# Nanobody mutants against a heavy-metal-associated domain

The target is a heavy-metal-associated domain-containing protein from Flavobacteriaceae.

Target sequence: MKATAKIEKLNSDKCKRVIVRNLSRILEIKILEVDPKSNTLSFVYKSVKALNKVKRELRRIGFPIEKSFIKENTPEVSF

Starting nanobody, numbered sequentially rather than by an antibody scheme: QWQLVESGGGLVQAGGSLRLSCTASGFTISNKLMAWYRQTAGNEREWVAYINRWGLTVYAKSVKGRFTISRDNAKNTVYLQMNSLKPEDTAVYYCATDLVYYDDDEDAWYWGQGTPVTVSS

The two are predicted to dock like this:
């Protein structure tokens, strides 16, 4: 499954640096894009548990998701 | 047990290029965020670039467009291609990986020995 999330505080390459480091620790997801220009994070996940880890970590590091997720059906993705 | 060994540093004229390598032993880099930092005498280490396990890269503003980080998991090796080098790029370059072992230790990194780079005018 693919999620695209709006994070209004994601507005610089410094924010991208923090997000990439911390979300790269979550082995159950694949980060697709972290775009400060559109304030957008995209990633693939296989379970609700993995999605909740992302939400919790983003809140912990000060980048809470501001808008609803857009969930898309994704075919086979290797983690 | 863990070891990160950088190589490829040296003396180069401004405008030139160097390719740094960092080979890991004692662990695999396959699921690790890998990084390059650099340090000049009397200063704190400066972040240069990240590459995560899927190949997503992030660069410091001072090197973006000139430096490229890459990884070869089969060789357990990370590279830093440095182009259009400037005298201000002169530093000891360190390879690093994120140490994730407790929630309250968010600044812990495992460091290589460093490879010196000198860019002359």
């Amino acid at each position: 499954m693919k999620a695209t999330a709006k994070i209004e505080k994601l507005n610089s390459d410094k924010c991208k640096r923090v997000i990439v480091r911390n979300l790269s620790r979550i082995l159950e997801i694949k980060i697709l894009e972290v775009d400060p220009k559109s304030n957008t994070l995209s990633f693939v996940y296989k379970s609700v548990k993995a999605l909740n880890k992302v939400k919790r970590e983003l809140r912990r590091i000060g980048f809470p998701i501001e808008k609803s997720f857009i969930k898309e059906n994704t075919p086979e993705v290797s983690f | 047990q863990w070891q990160l060994v950088e190589s490829g540093g040296g003396l180069v004229q401004a405008g030139g290029s160097l390719r740094l390598s960092c080979t890991a032993s004692g662990f695999t880099i396959s699921n690790k965020l890998m990084a390059w930092y650099r340090q000049t005498a009397g200063n704190e280490r400066e972040w240069v670039a990240y590459i995560n396990r899927w190949g997503l890269t992030v660069y410091a503003k001072s090197v973006k467009g000139r430096f490229t980080i890459s990884r070869d998991n089969a060789k357990n090796t990370v590279y830093l291609q440095m182009n259009s080098l400037k005298p201000e790029d002169t530093a000891v370059y360190y390879c690093a990986t994120d140490l994730v072992y407790y929630d309250d230790d968010e600044d812990a990194w495992y460091w290589g020995q460093g490879t010196p780079v000198t860019v002359s005018s």

All structures and binding outcomes here come from computation, and none has been measured.

## R53Q and V100G

Together, R53Q and V100G improve predicted binding over the starting nanobody. In CDR2, R53 lies against target L27 and hydrogen-bonds to the backbone of L27 and I29, whereas glutamine bonds to the backbone of target S24. Next door, binder W54 trades target S78 and F79 for I29 and I31. In CDR3, glycine gives up most of V100's contact with target R25.

Shedding a positive charge near an arginine-rich surface may help, as may a more flexible CDR3, but neither mutation is tested alone. This mutant becomes the working design.

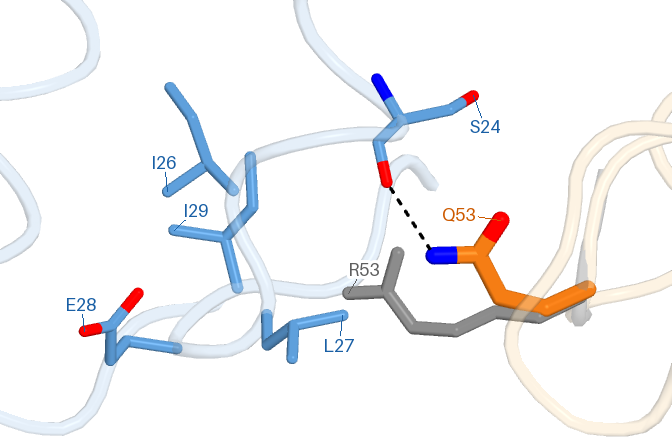
R53Q beside target S24, L27 and I29, with the old side chain gray, the new one orange and target residues blue. Throughout, dashed lines are the polar contacts of just the one model drawn; the text counts only contacts that most of the models share.

## V58L

The predicted affinity of the V58L mutant, set against the working design, comes out about even. Either side chain at this CDR2 position rests on target K16, R17 and V20, so the helix surface seems to accommodate an extra carbon. Binder K64 loses its salt bridge to target D13, and binder L33 its contact with target R21, at no evident net cost. Valine stays.

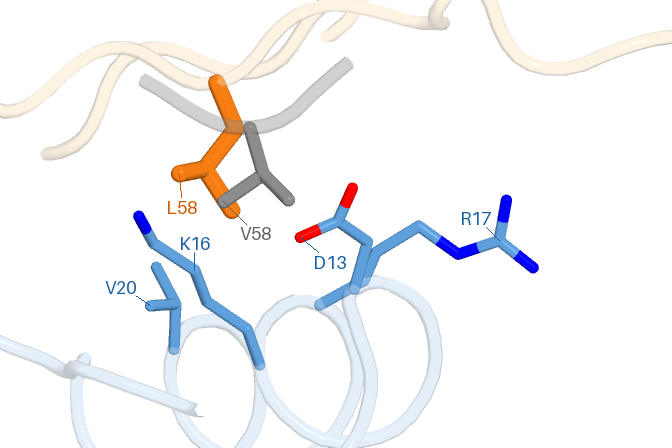
V58L with target D13, K16, R17 and V20.

## Y102D and W109R

Versus the working design, the mutant carrying Y102D and W109R in CDR3 is predicted to be about as good a binder. W109 leans on target R21, while its replacement finds no lasting partner. Position 102, previously free, now makes a backbone hydrogen bond to R21.

The surroundings rearrange too: binder L33 and D98 let go of R21, binder Y50 hydrogen-bonds to it, and binder L99 engages both it and target R25. Gains and losses plausibly cancel, and neither mutation is kept.

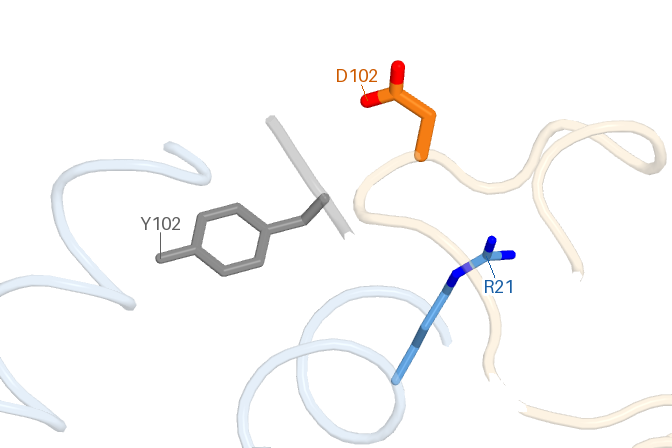
Y102D near target R21, with the old binder laid onto the new pose.

## D98Y and Y101Q

D98Y with Y101Q makes predicted binding much weaker. In CDR3, D98 forms salt bridges with target R21 and R25, one helical turn apart. Tyrosine still lies against both but cannot balance their charge.

Q101 adds a backbone hydrogen bond to R25, which Y101 only grazes, and binder Y102 reaches target I26, K53 and E57. The lost salt bridges probably outweigh these gains, though the two mutations are not separated. Both are dropped.

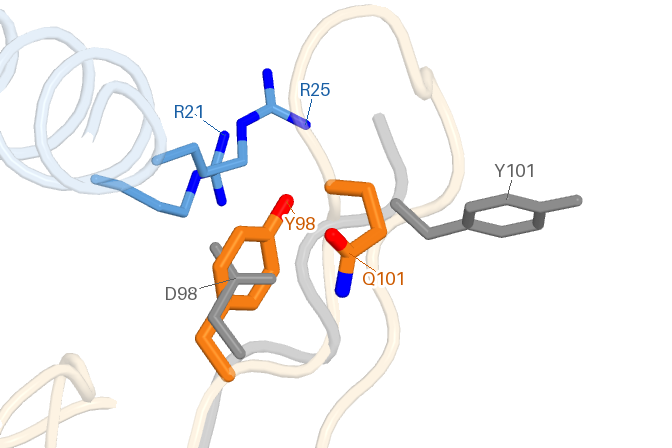
D98Y and Y101Q with target R21 and R25.

## G100F and A108Y

G100F and A108Y, both in CDR3, weaken computed binding. Phenylalanine settles against target R25, which glycine hardly reaches, while position 108 only brushes target R21 as either alanine or tyrosine. The contacts don't explain the loss. Bulk at either site might restrict the shape of the loop, and the working design keeps both small residues.

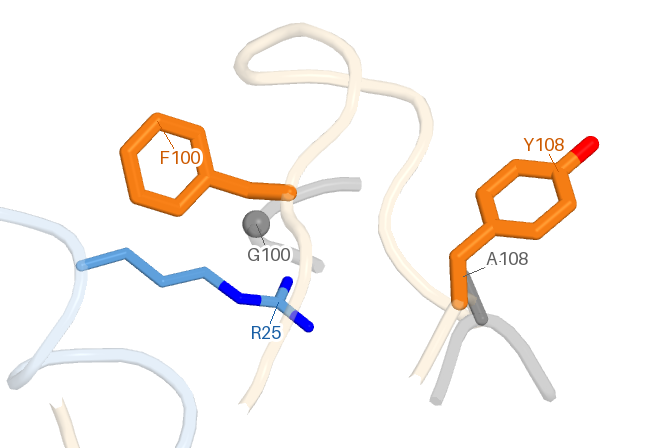
G100F and A108Y, shown with target R25.

## W109D

Set against the working design, the modelled affinity of the W109D mutant comes out far behind. The indole at the end of CDR3 offers target R21 a broad aromatic face, a good partner for arginine, and with aspartate there the nanobody cannot be placed reliably.

Since W109R is tolerated alongside Y102D, losing the ring may not be the whole story. A long side chain may be needed here, or an acid may disturb an already acidic loop. W109 is retained.

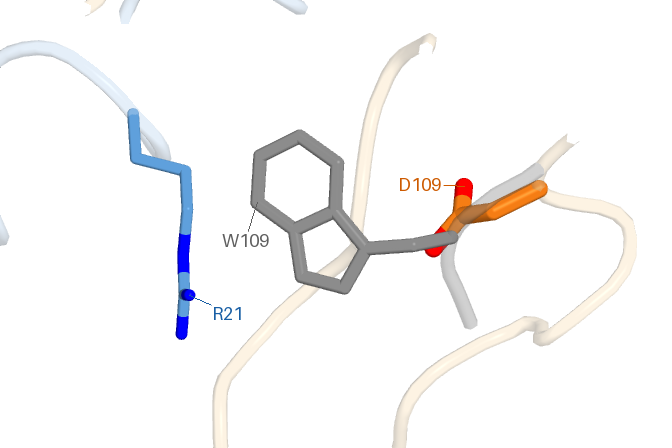
W109D beside target R21.

## D98E and E106Y

The mutant with D98E and E106Y is expected to be a far weaker binder than the working design. No dependable binding geometry emerges, so the new contacts are unknown. Glutamate keeps the charge that D98 presents to target R21 and R25 but carries it one carbon farther out. E106Y removes a CDR3 acid at the fringe of R21. Either altered reach or lost charge could matter, and neither mutation goes forward.

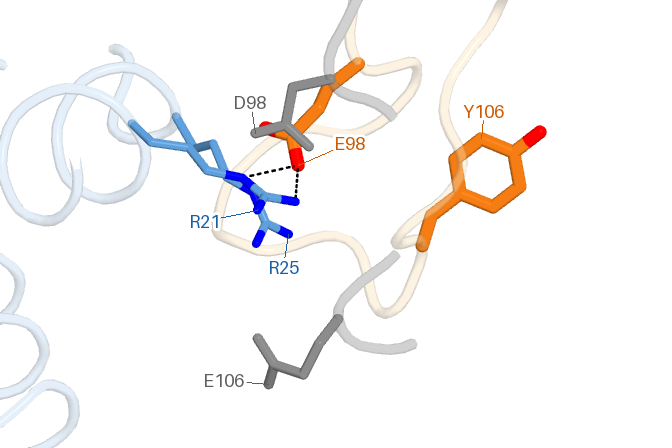
D98E and E106Y with target R21 and R25.

## V58W and A108D

V58W with A108D makes modelled binding much weaker and leaves the complex poorly defined. Binder V58 fits against target K16, R17 and V20, and a site that accepts leucine may still be too tight for tryptophan. Binder A108 only skims target R21, but another acid there could unsettle CDR3, so the cause remains open. The working design is unchanged.

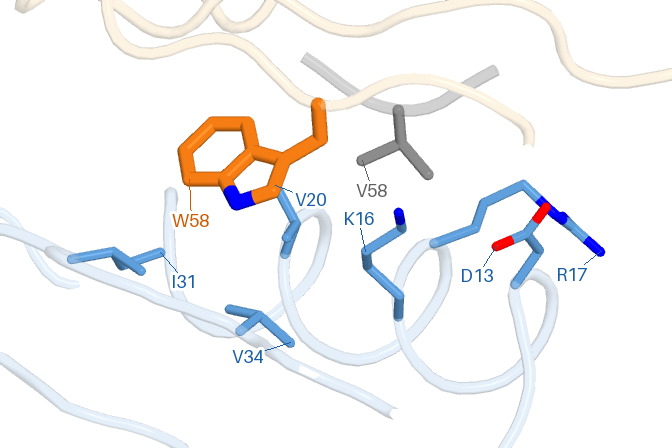
V58W among target D13, K16, R17, V20, I31 and V34.

## N52T and Q53N

The CDR2 pair N52T and Q53N improves predicted binding. Binder N52 hydrogen-bonds to target S24 and Q53 to its backbone, and both bonds disappear. T52 makes only glancing contact with target V20 and S24, as does N53 with target L27.

Nearby, binder N31 gains target L27, binder W54 exchanges its packing against target I29 and I31 for F79, and binder L33 leaves target V20. The loops may sit more comfortably, but the contacts give no clear reason for the gain. This mutant is the new working design.

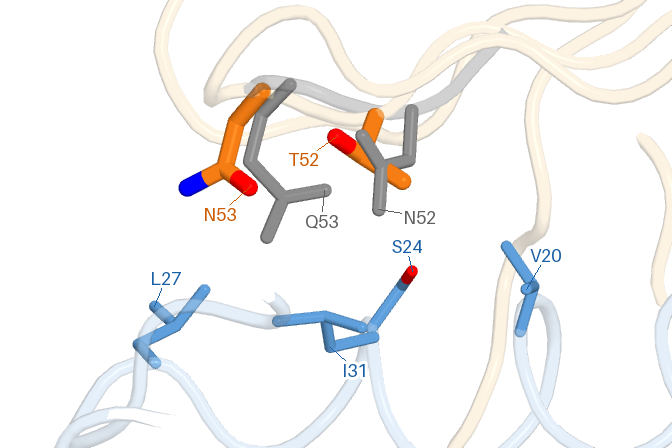
N52T and Q53N with target V20, S24, L27 and I31.

## N31S and D98L

With N31S and D98L, predicted affinity comes out far behind that of the working design. The mutant has no convincing docked arrangement. Serine shortens the CDR1 side chain that rests on target L27, and leucine removes the carboxylate that pairs with target R21 and R25. Suspicion falls on position 98, because the tyrosine and glutamate mutants also fare badly, although each carries a second mutation. N31 and D98 stay.

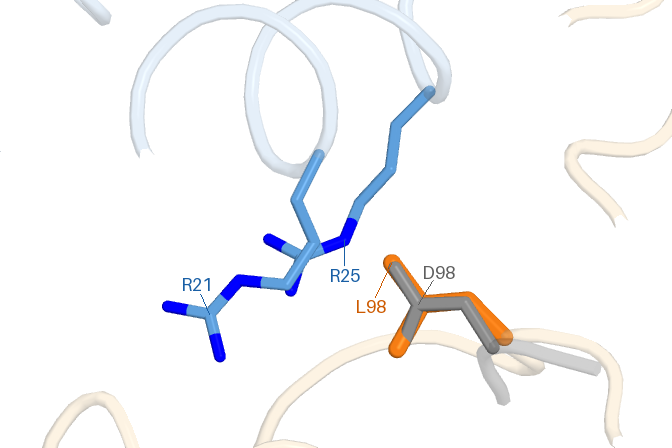
D98L beside target R21 and R25.

## Y50V and E106F

Versus the working design, the mutant with Y50V and E106F is predicted to be much the weaker binder. In CDR2, the Y50 ring lies against target R17 and R21, whereas valine reaches neither and just grazes target V20.

In CDR3, F106 exchanges the glutamate's marginal contact with R21 for a backbone hydrogen bond to target R25. Binder D107 and A108 add backbone bonds to R21, and binder L33 regains V20. These apparently cannot make up for losing the ring, the acid or both, and the pair is discarded.

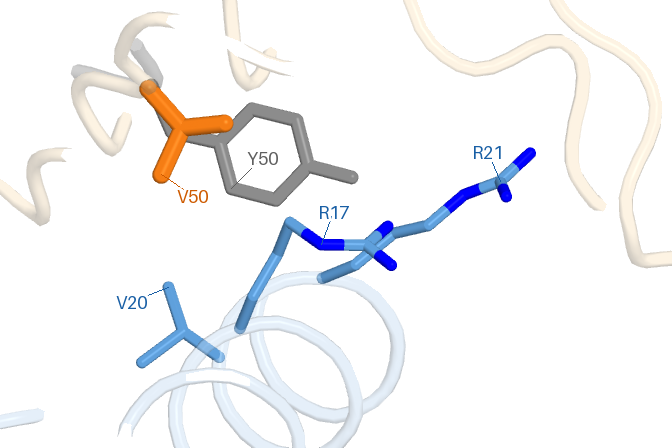
Y50V with target R17, V20 and R21.

## Y50F and T57K

Y50F with T57K makes computed binding essentially no different. Phenylalanine covers target R17 and R21 as tyrosine does, and CDR2 position 57 has no persistent target contact before or after. Read alongside the valine mutant, this suggests that the ring at position 50 matters more than its hydroxyl. The working design keeps Y50 and T57.

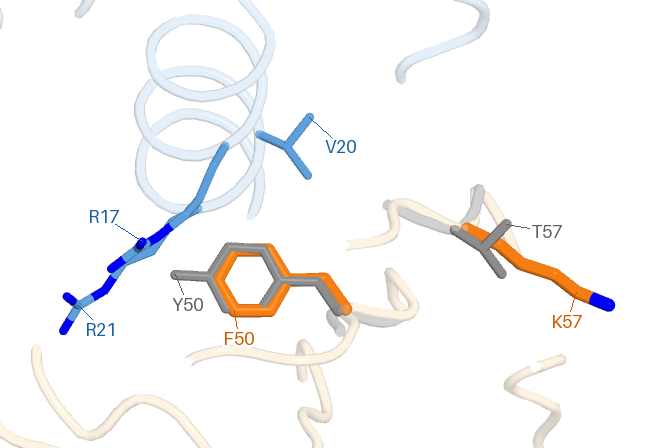
Y50F and T57K, shown with target R17, V20 and R21.

## Y101D

Y101D improves predicted binding. In the working design this CDR3 tyrosine has no stable partner on the target, and aspartate only just reaches target R25. The larger change is next door, where binder Y102 comes to rest on target I26, K53 and E57.

The aspartate may favor a loop shape that presents Y102, while adding negative charge near a basic surface. The same Y102 contacts appear in the mutant with D98Y and Y101Q, so they alone do not guarantee a gain. Y101D joins the working design.

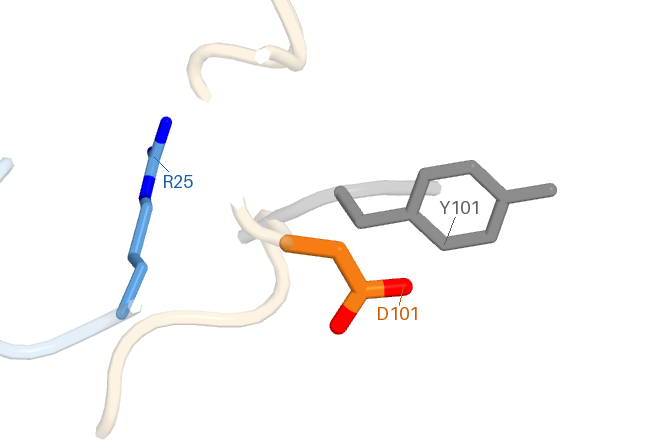
Y101D near target R25.

## T52Y and A108Y

The computed affinity of the mutant with T52Y and A108Y falls far behind that of the working design, and its position on the target is uncertain. Binder T52 lightly contacts target V20 and S24, and binder A108 sits at the edge of target R21.

A tyrosine at 52 could crowd the target helix. However, A108Y also appears in a weaker-ranked mutant with G100F, so it may share the blame. Neither mutation is kept.

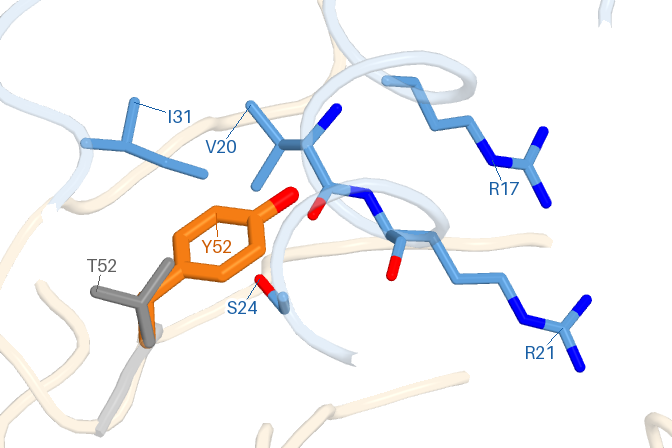
T52Y near target R17, V20, R21 and S24, with the mutant laid onto the earlier design's pose.

## L33E and D107L

Compared with the working design, the mutant with L33E and D107L is expected to bind far more weakly. The prediction settles on no trustworthy complex. In CDR1, L33 nestles against target R21 and S24, while in CDR3, D107 now forms a salt bridge with R21.

The pair keeps the net charge but moves an acid from a salt bridge to a packing site, where stripping away its water may be costly. Placement of charge therefore seems to matter. Both mutations are left behind.

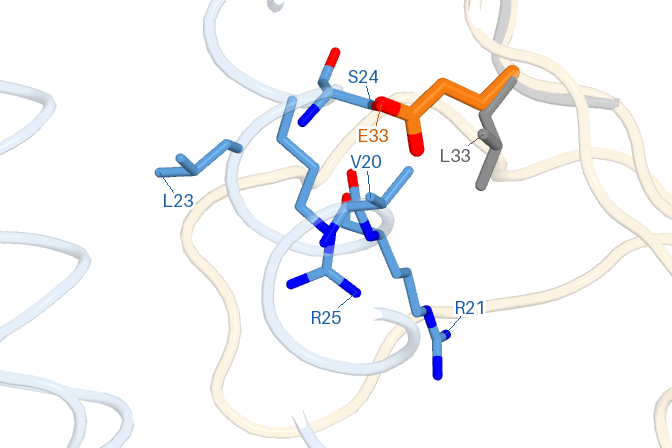
L33E near target V20, R21, S24 and R25, with the mutant superimposed on the earlier design's pose.

## W54R and V58S

W54R with V58S makes predicted binding much weaker, with no reliable placement of the nanobody. Binder W54 lies against target K30 and F79 and hydrogen-bonds to the backbone of target I29, while binder V58 covers target K16 and V20.

Arginine would bring positive charge close to K30, and serine would offer little nonpolar surface. Either could undermine the grip of CDR2, and the working design stands.

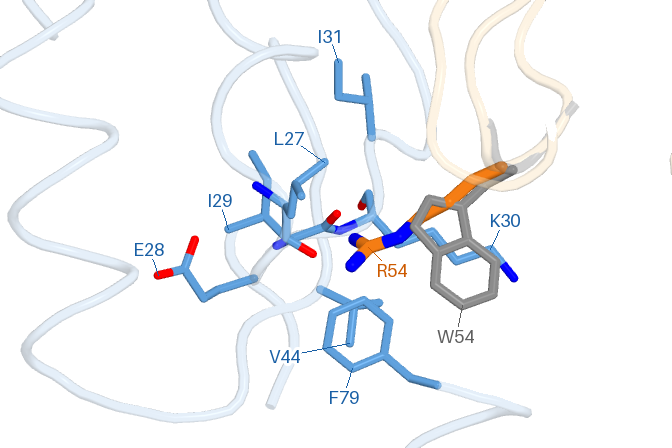
W54R near target I29, K30, I31 and F79, with the mutant laid onto the earlier design's pose.

## N52T, R53N, V100G and Y101D together

The best design of the series carries N52T, R53N (by way of glutamine), V100G and Y101D. It is predicted to bind far better than the starting nanobody, and its interface is modelled with confidence.

Final sequence: QWQLVESGGGLVQAGGSLRLSCTASGFTISNKLMAWYRQTAGNEREWVAYITNWGLTVYAKSVKGRFTISRDNAKNTVYLQMNSLKPEDTAVYYCATDLGDYDDDEDAWYWGQGTPVTVSS

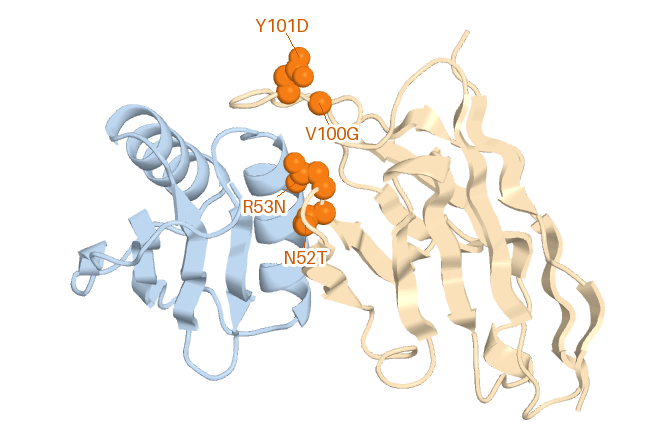
The final complex, with the target pale blue, the binder pale orange and the side chains that differ from the start as orange spheres.

## What the predictions favor

The predictions favor a binder that meets the target's helical arginines, R17, R21 and R25, with aromatic faces and well-placed acids. Framework W47 lies against R17, binder Y50 against R17 and R21, and binder W109 against R21. Phenylalanine appears to serve equally well at 50, and arginine is tolerated at 109 in the company of Y102D. Aspartate is preferred at binder position 98, where it bridges R21 and R25, with binder D107 also pairing with R21.

The rest of CDR3 does best with small residues at 100 and 108 and aspartate at 101. In that setting, binder Y102 rests on target I26, K53 and E57 and hydrogen-bonds to target R56. Binder D104 and E106 make backbone hydrogen bonds to target R25, and binder D103 and D105 pair with target R60, although D103 also sits near the like charge of E57.

Across CDR1 and CDR2, the favored surface is largely nonpolar: L33 against target R21 and S24, W54 against target K30 and F79, L56 against target I31, and valine or leucine at 58 against target K16 and V20. Compact polar residues suit binder positions 52 and 53.

The clearest thing to avoid in the binder is aspartate at 109. Evidence from paired mutations also argues against replacing D98, removing the ring at 50 or the acids at 106 and 107, introducing charge at 33 or 54, shrinking 58 to serine, and putting large aromatics at 52, 58, 100 or 108.